Biochemist: The target is the RNA-binding PUA-like domain-containing protein annotated as rRNA small subunit methyltransferase F, from Candidatus Nanohaloarchaea, or possibly one domain of it.

Target: MPGSQNREEIDTEDVLNYVASRFGVRSKDLKKFNIVERSGDFWLVSDQNLPDLDYETQGVRFVRDTGKYLKPTTYGLQILGEKISNAQIQVNREELKTVLDGDMVEKEMEVDEGYVAIIYKERIIGCGLYKDNLLSSRIPKGRGKELDNMI

Starting minibinder: MDLKELSKKIAKEIDKWPIQVFELESDNPKEDVAEIYKILRDNYKLKVGAALIPGSPTFFLSVKKAKKR

Predicted complex (target, then binder):
């Protein structure tokens, strides 16, 4: 199962290990990131204070701890970007509309079960779940509807 | 770096896809983050988060359209 961890003590190192292993990101490419836990989620943060402005968020949510699994965010996958070498699934427009509508797409892929980066026209559009040759979206529903209207 | 032009390019990309992270480099990341943030917020009405990378000219902006209510 994607991002499954011993649930009693999940720390930043567990998150980085999960990302490196699942998405094929070299550990050296992750060392530069300052990751902290906030309210059960893991954030990429600055090591210095940002100018005091009304930012939407200070930092970027990188991975969520859903209680049972570690789930990468859309922003997290996009930060990893071209450093990702595993667990990516390319979709065409019809497949993308299907998953954004809440349905599943049957795809036979050499990808282990778990969370994946959904790729459309070379853009990481968000997190998906791949299981039993089926791809589904894990993009938040309100945002998924907005994306569907744009394709 | 022309921050107005960069912000315009970012806004155009958000019109194409409404949630994106931008990886940027600057000799003055802290100052440039603030200026870009102000332009995106004020001129383009976008929601922006930011993270500077320790010991690096690199910074990330998470940018999205405001949610409709």
């Amino acid at each position: 199962m994607p991002g499954s961890q011993n649930r009693e003590e999940i720390d930043t190192e567990d998150v980085l290990n999960y990302v490196a292993s699942r998405f094929g990101v070299r550990s050296k490419d992750l060392k530069k990131f300052n990751i902290v836990e906030r309210s059960g989620d893991f954030w990429l943060v600055s090591d210095q204070n940002l100018p005091d402005l009304d930012y939407e968020t200070q930092g970027v949510r990188f991975v969520r701890d859903t209680g049972k699994y570690l789930k990468p965010t859309t922003y997290g996958l996009q930060i990893l970007g071209e450093k990702i070498s595993n667990a990516q699934i390319q979709v065409n427009r019809e497949e993308l509309k299907t998953v954004l509508d809440g349905d599943m797409v049957e795809k036979e892929m050499e990808v282990d079960e778990g969370y994946v980066a959904i790729i459309y026209k070379e853009r990481i559009i968000g997190c998906g779940l791949y299981k039993d040759n089926l791809l589904s979206s894990r993009i938040p529903k309100g945002r998924g509807k907005e994306l569907d209207n744009m394709i | 770096m022309d921050l107005k032009e960069l912000s315009k390019k970012i806004a155009k990309e958000i019109d194409k896809w409404p949630i994106q992270v931008f990886e940027l480099e600057s000799d003055n990341p802290k100052e440039d983050v603030a200026e870009i943030y102000k332009i995106l917020r004020d001129n383009y009405k976008l929601k922006v988060g930011a993270a500077l990378i320790p010991g690096s000219p690199t910074f990330f902006l998470s940018v999205k359209k405001a949610k409709k209510r």

How does the design sit?

Structural biologist: Every structure and binding outcome here is computed, with no experimental measurement behind it. The binder's second strand makes backbone hydrogen bonds with the target's E56, G59 and S46, while its second helix lies against target residues P51 to Y55. Binder W17 and P18 cover a patch around target L147, and the first and third strands meet target Y75 and I79.

Biochemist: What does S62F do, in the binder's third strand?

Structural biologist: The mutant ranks lower. Serine rests against the target's V60 and Y75. Phenylalanine also reaches G59 and I79, but binder P18, A51 and L52 lose packing elsewhere. The ring probably takes up room the neighbouring contacts need.

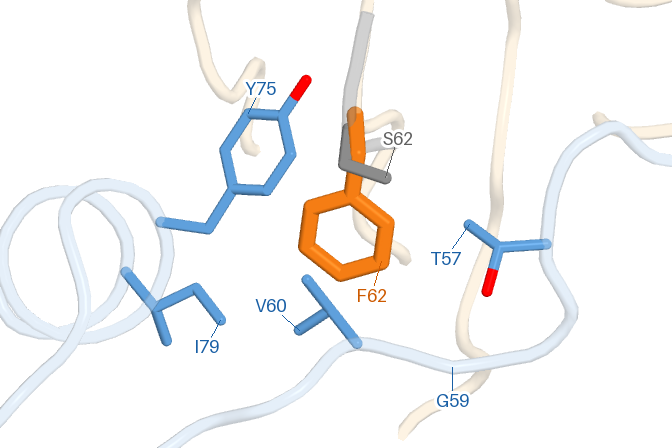
S62F beside target V60, Y75 and I79, with the old side chain gray, the new one orange and target residues blue. Throughout, dashed lines are the polar contacts of just the one model drawn; some don't hold up in repeat predictions, and the text doesn't count them.

Biochemist: And Q20R, in the first strand?

Structural biologist: The modelled interaction gets much weaker. Glutamine hydrogen-bonds to target R123, whereas arginine only grazes target Y75 and Q78, and binder I19 loses its backbone bond to Q78. The bulky guanidinium group may be hard to accommodate here.

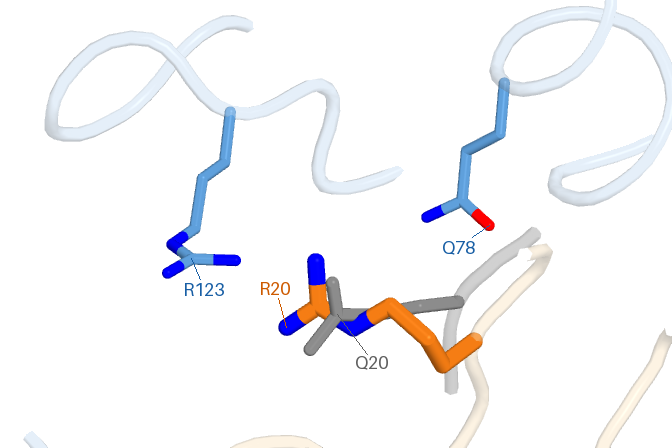
Q20R with target Q78 and R123.

Biochemist: What about K67R, in the loop near the binder's end?

Structural biologist: The ranking is essentially unchanged. Both side chains are positive and only brush target R143, so the interface probably registers little difference.

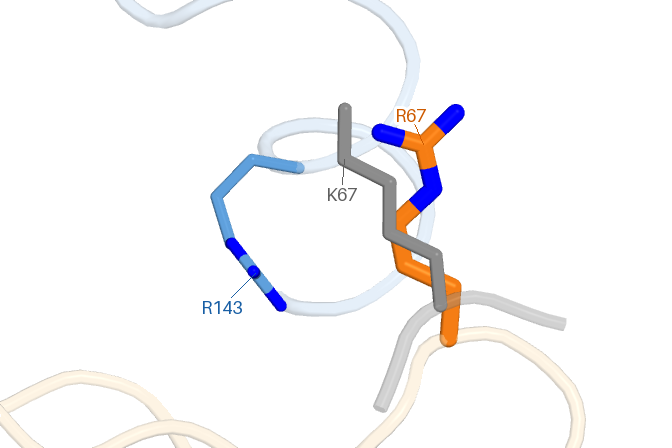
K67R with target R143.

Biochemist: How does F60I fare, in the third strand?

Structural biologist: It ranks about level. Phenylalanine packs against target F33, L44 and I79. Isoleucine keeps only I79, and binder V33 loses touch with target Y55. A smaller hydrophobic side chain apparently suffices, but the working design keeps F60.

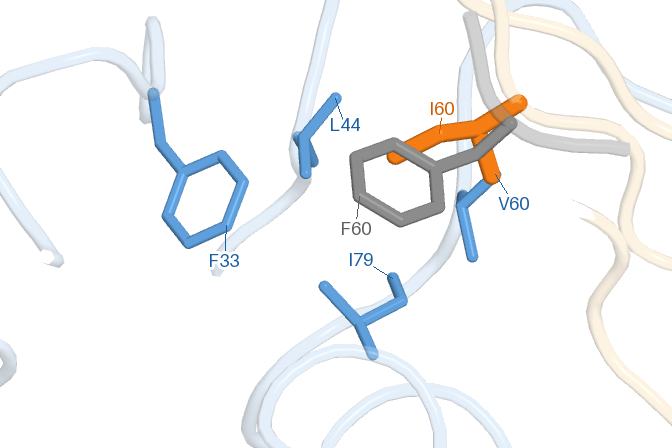
F60I with target F33, L44 and I79.

Biochemist: And F60N?

Structural biologist: That ranks far lower. The complex has no reliable predicted arrangement, so I can't describe new contacts. A plausible cause is that a polar amide suits the greasy patch of target F33, L44 and I79 poorly.

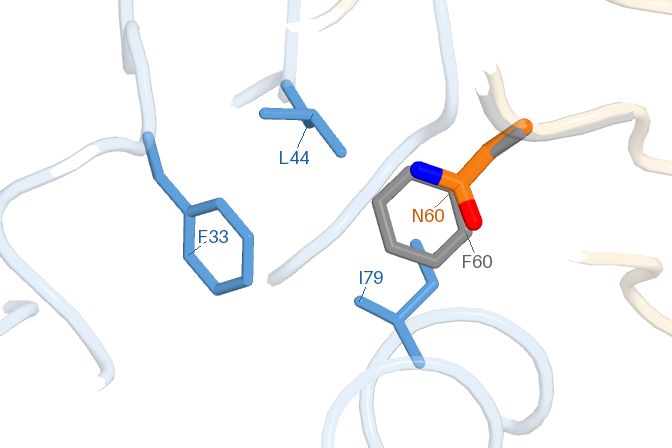
F60N with target F33, L44 and I79.

Biochemist: What happens with G49Q, in the second strand?

Structural biologist: The modelled interaction gets stronger. Glycine hardly meets the target, while glutamine hydrogen-bonds to the backbone of target E56 and lies against T57. The binder's helix also trades contacts, with Y37 gaining target T57 and V33 losing Y55. Glutamine seems to fill unused space with a polar group that finds a partner. Q49 joins the working design.

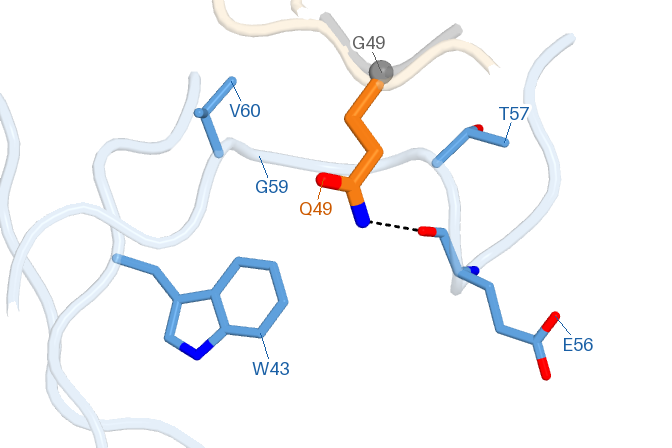
G49Q with target E56, T57 and G59.

Biochemist: Along that strand, what about A51V?

Structural biologist: This mutant ranks lower. Valine keeps alanine's contacts with target L44 and V45 and adds G59 and V60. However, binder E13 loses a salt bridge to target R123, and W17 comes away from target Y120. The branched side chain may nudge the binder out of place.

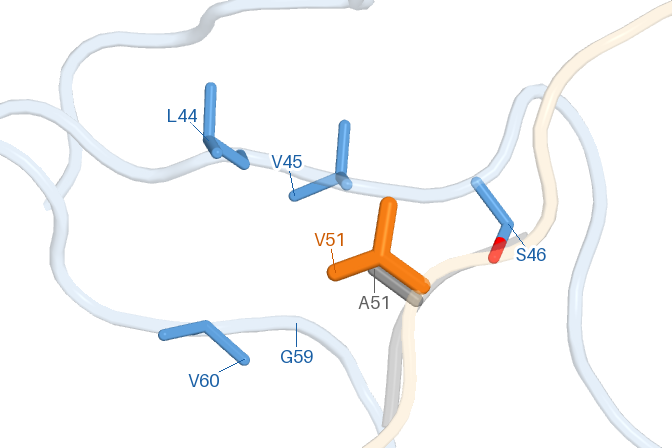
A51V with target L44, V45, G59 and V60.

Biochemist: K30E reverses a charge in the second helix. What follows?

Structural biologist: The modelled interaction holds steady. Lysine by now only skims target Q48 and L50, and glutamate settles against L50. Neither has a charged partner, which may explain the indifference. K30 stays.

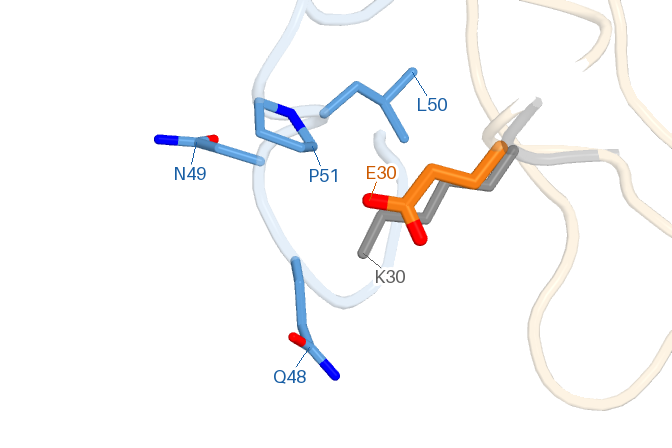
K30E with target Q48 and L50.

Biochemist: And L52Q, in the second strand?

Structural biologist: It ranks higher. The backbone bond to target S46 persists, while leucine's packing against target L50 disappears, as does binder I53's against target L44. The contacts don't explain the gain, though a partly exposed position could favor a polar side chain. The working design now carries G49Q/L52Q.

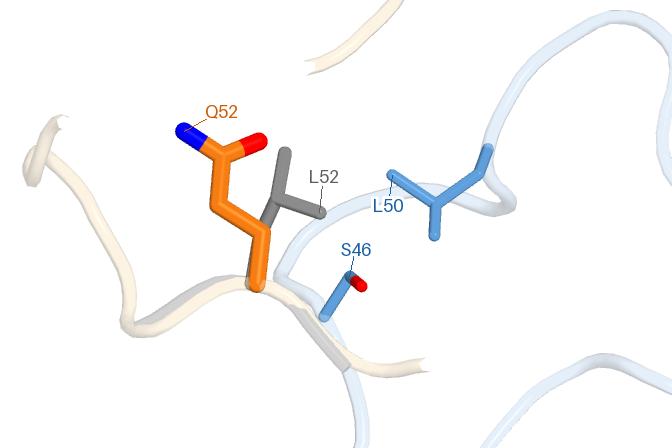
L52Q with target S46 and L50.

Biochemist: What does K64A do, in the third strand?

Structural biologist: The ranking hardly moves. Lysine lies against target R143, positive beside positive, while alanine makes only glancing contact with R143 and Y75. Lost packing may offset relieved repulsion, or neither may matter much. K64 remains.

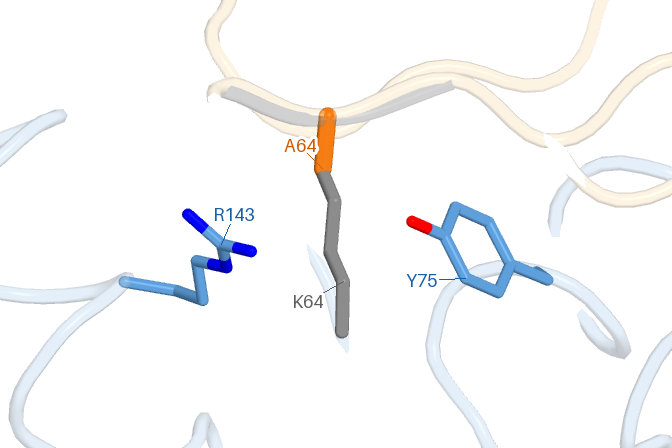
K64A with target Y75 and R143.

Biochemist: What about Q20T?

Structural biologist: There is no real change in the modelled interaction. Threonine's hydroxyl can do the job of glutamine's amide, and the hydrogen bond to target R123 survives. The working design retains Q20.

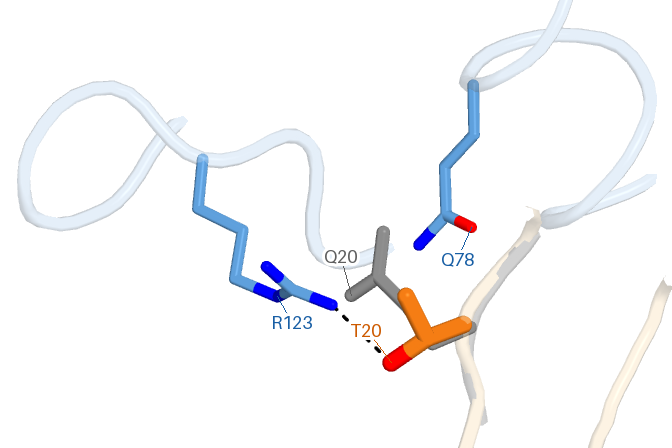
Q20T with target Q78 and R123.

Biochemist: And F60W?

Structural biologist: The modelled interaction weakens. Tryptophan meets the same target residues as phenylalanine, F33, L44 and I79, while binder P18 loses target E146. The larger ring finds no new partner and may disturb the fit.

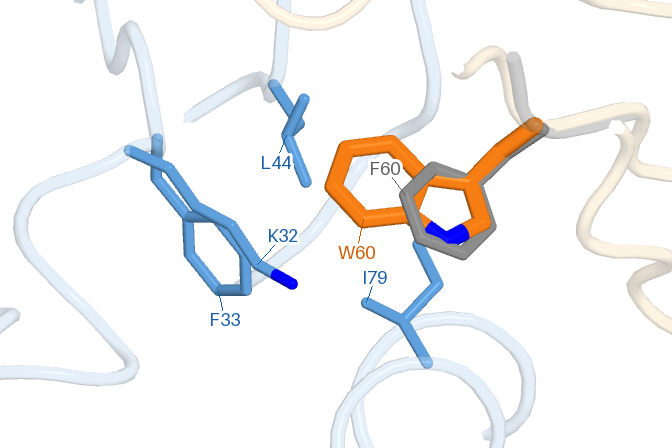
F60W with target F33, L44 and I79.

Biochemist: Q52N shortens the side chain by a methylene. How does that go?

Structural biologist: It ranks much lower. Asparagine hydrogen-bonds to target D47 and touches L50, but the backbone bond to target S46 is gone. Binder P54 also loses target D47, and F60 loses L44. Leucine and glutamine both keep the S46 bond, so I suspect the shorter amide pulls the strand away from its pairing.

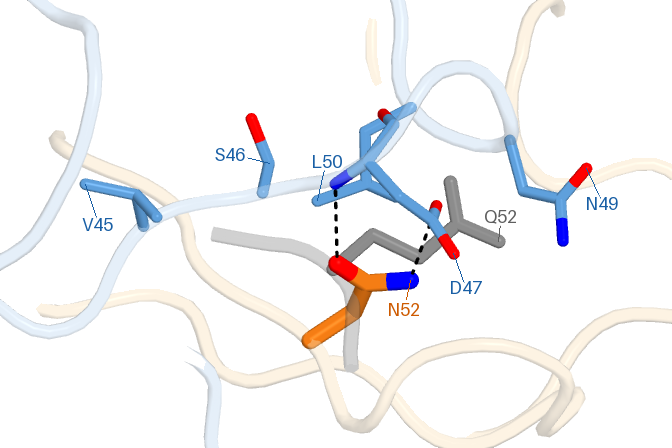
Q52N with target S46, D47 and L50.

Biochemist: What comes of S62R?

Structural biologist: A far lower ranking, and no trustworthy pose from which to read contacts. Serine sits against target V60 and Y75, where a long, charged side chain probably lacks room, as phenylalanine seemed to.

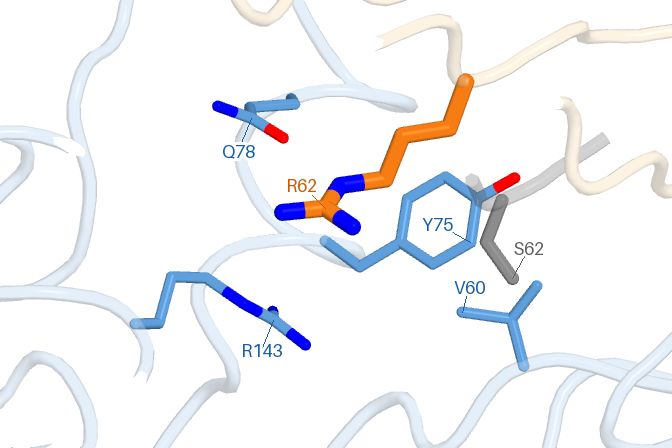
S62R with target V60, Y75 and R143.

Biochemist: And A50N, in the second strand?

Structural biologist: The modelled interaction becomes far weaker. Alanine pairs backbone to backbone with target T57 and G59. Asparagine forms other hydrogen bonds to T57, but that pairing is lost and the binder shifts. Binder I19 leaves target Y75 and Q78, and a new salt bridge from binder E23 to target K83 apparently cannot compensate. The amide may compete with the strand pairing.

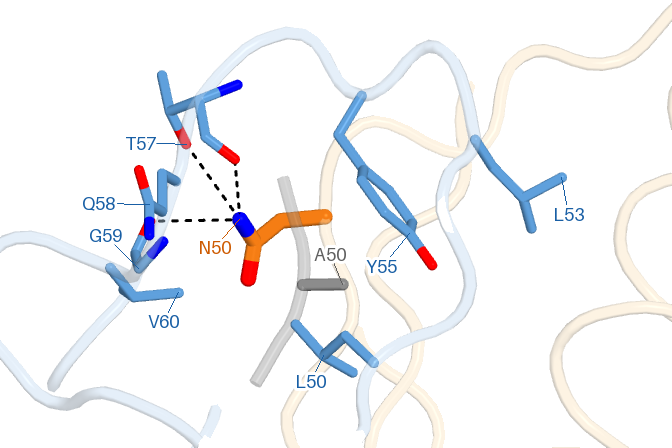
A50N with target T57, Q58 and G59.

Biochemist: What does S62G do?

Structural biologist: The mutant ranks higher. Glycine scarcely touches target V60 and Y75, but binder Q49 now packs against both and hydrogen-bonds to the backbone of target R61. Removing serine's side chain seems to make room for that glutamine, outweighing the loss of binder I19 and V21 contacts with target Q78. G62 enters the working design.

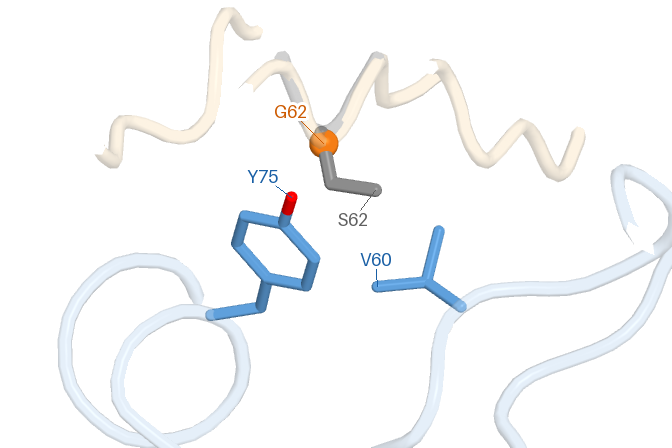
S62G with target V60 and Y75.

Biochemist: What about Q20K?

Structural biologist: It ranks about the same. The hydrogen bond to target R123 gives way to a close approach of like charges, and binder I19 loses target R143. Meanwhile binder V21 regains target Q78, and G62's backbone bonds to Y75. Positive charge alone therefore seems not to explain the Q20R result, although that mutant had a different background. Q20 stays.

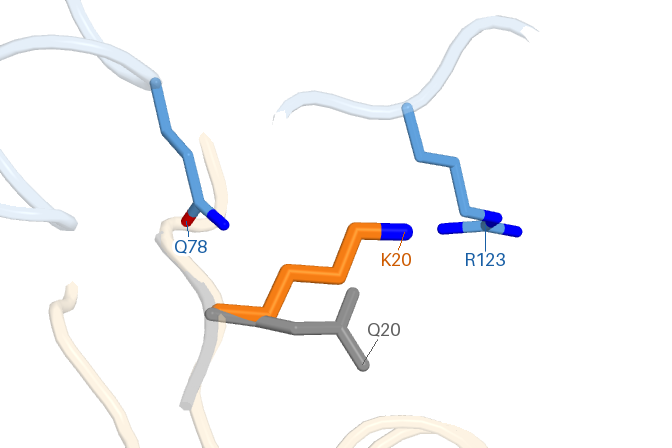
Q20K with target Q78 and R123.

Biochemist: And K64N?

Structural biologist: The modelled interaction is much as before. Asparagine removes the positive charge beside target R143 and hydrogen-bonds to target Y75, while binder I19 and V21 recover contacts with Q78. The contacts don't explain why this brings no gain, and the edit isn't carried forward.

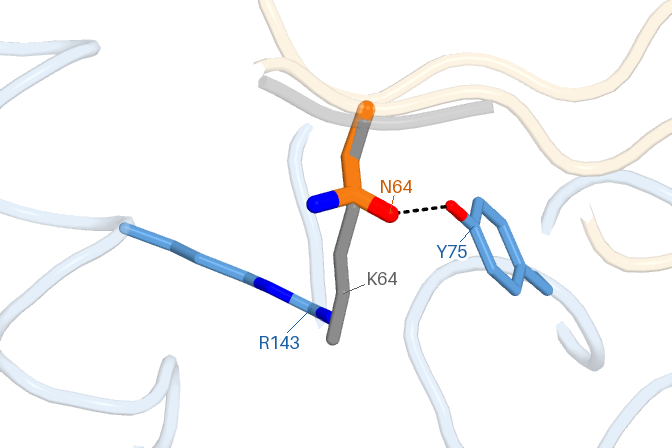
K64N with target Y75 and R143.

Biochemist: Which design is best overall?

Structural biologist: The one carrying G49Q/L52Q/S62G. It ranks far higher than the start, and its interface is predicted with confidence.

Final design: MDLKELSKKIAKEIDKWPIQVFELESDNPKEDVAEIYKILRDNYKLKVQAAQIPGSPTFFLGVKKAKKR

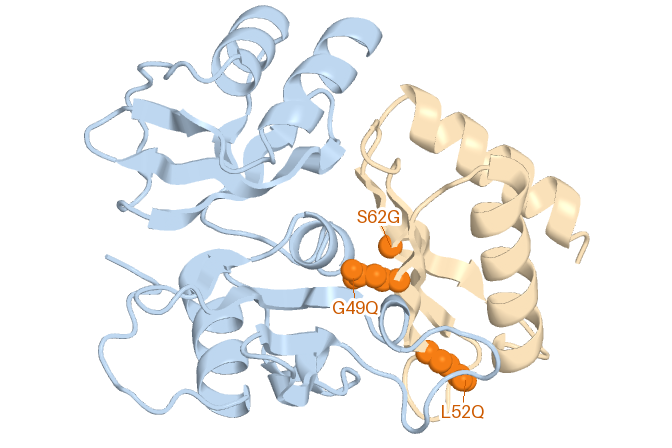
The final complex, with the target pale blue, the binder pale orange and side chains that differ from the start as orange spheres.

Biochemist: So what does this target want from a binder?

Structural biologist: The predictions favor an undisturbed second strand, with binder A50 paired to target T57 and G59, a small A51 against target L44 and V45, and Q52's backbone bonded to target S46. They favor glutamine at binder 49, reaching target W43, V60, R61 and Y75, with glycine at 62 apparently leaving it room. Binder 60 does best with a medium-sized hydrophobe, phenylalanine or isoleucine, against target I79.

Binder W17, P18, I19 and V21 supply hydrophobic packing around target L147 and Y75, and Y37 meets target L53, though no edit tests them. Binder positions 30, 64 and 67 tolerate the substitutions tried, and 20 accepts threonine or lysine.

The predictions argue against bulk at binder 51 or 62, tryptophan at 60, arginine at 20, and asparagine at 50, 52 or 60. Extra local contacts seem to count for little when they cost the strand pairing or packing elsewhere.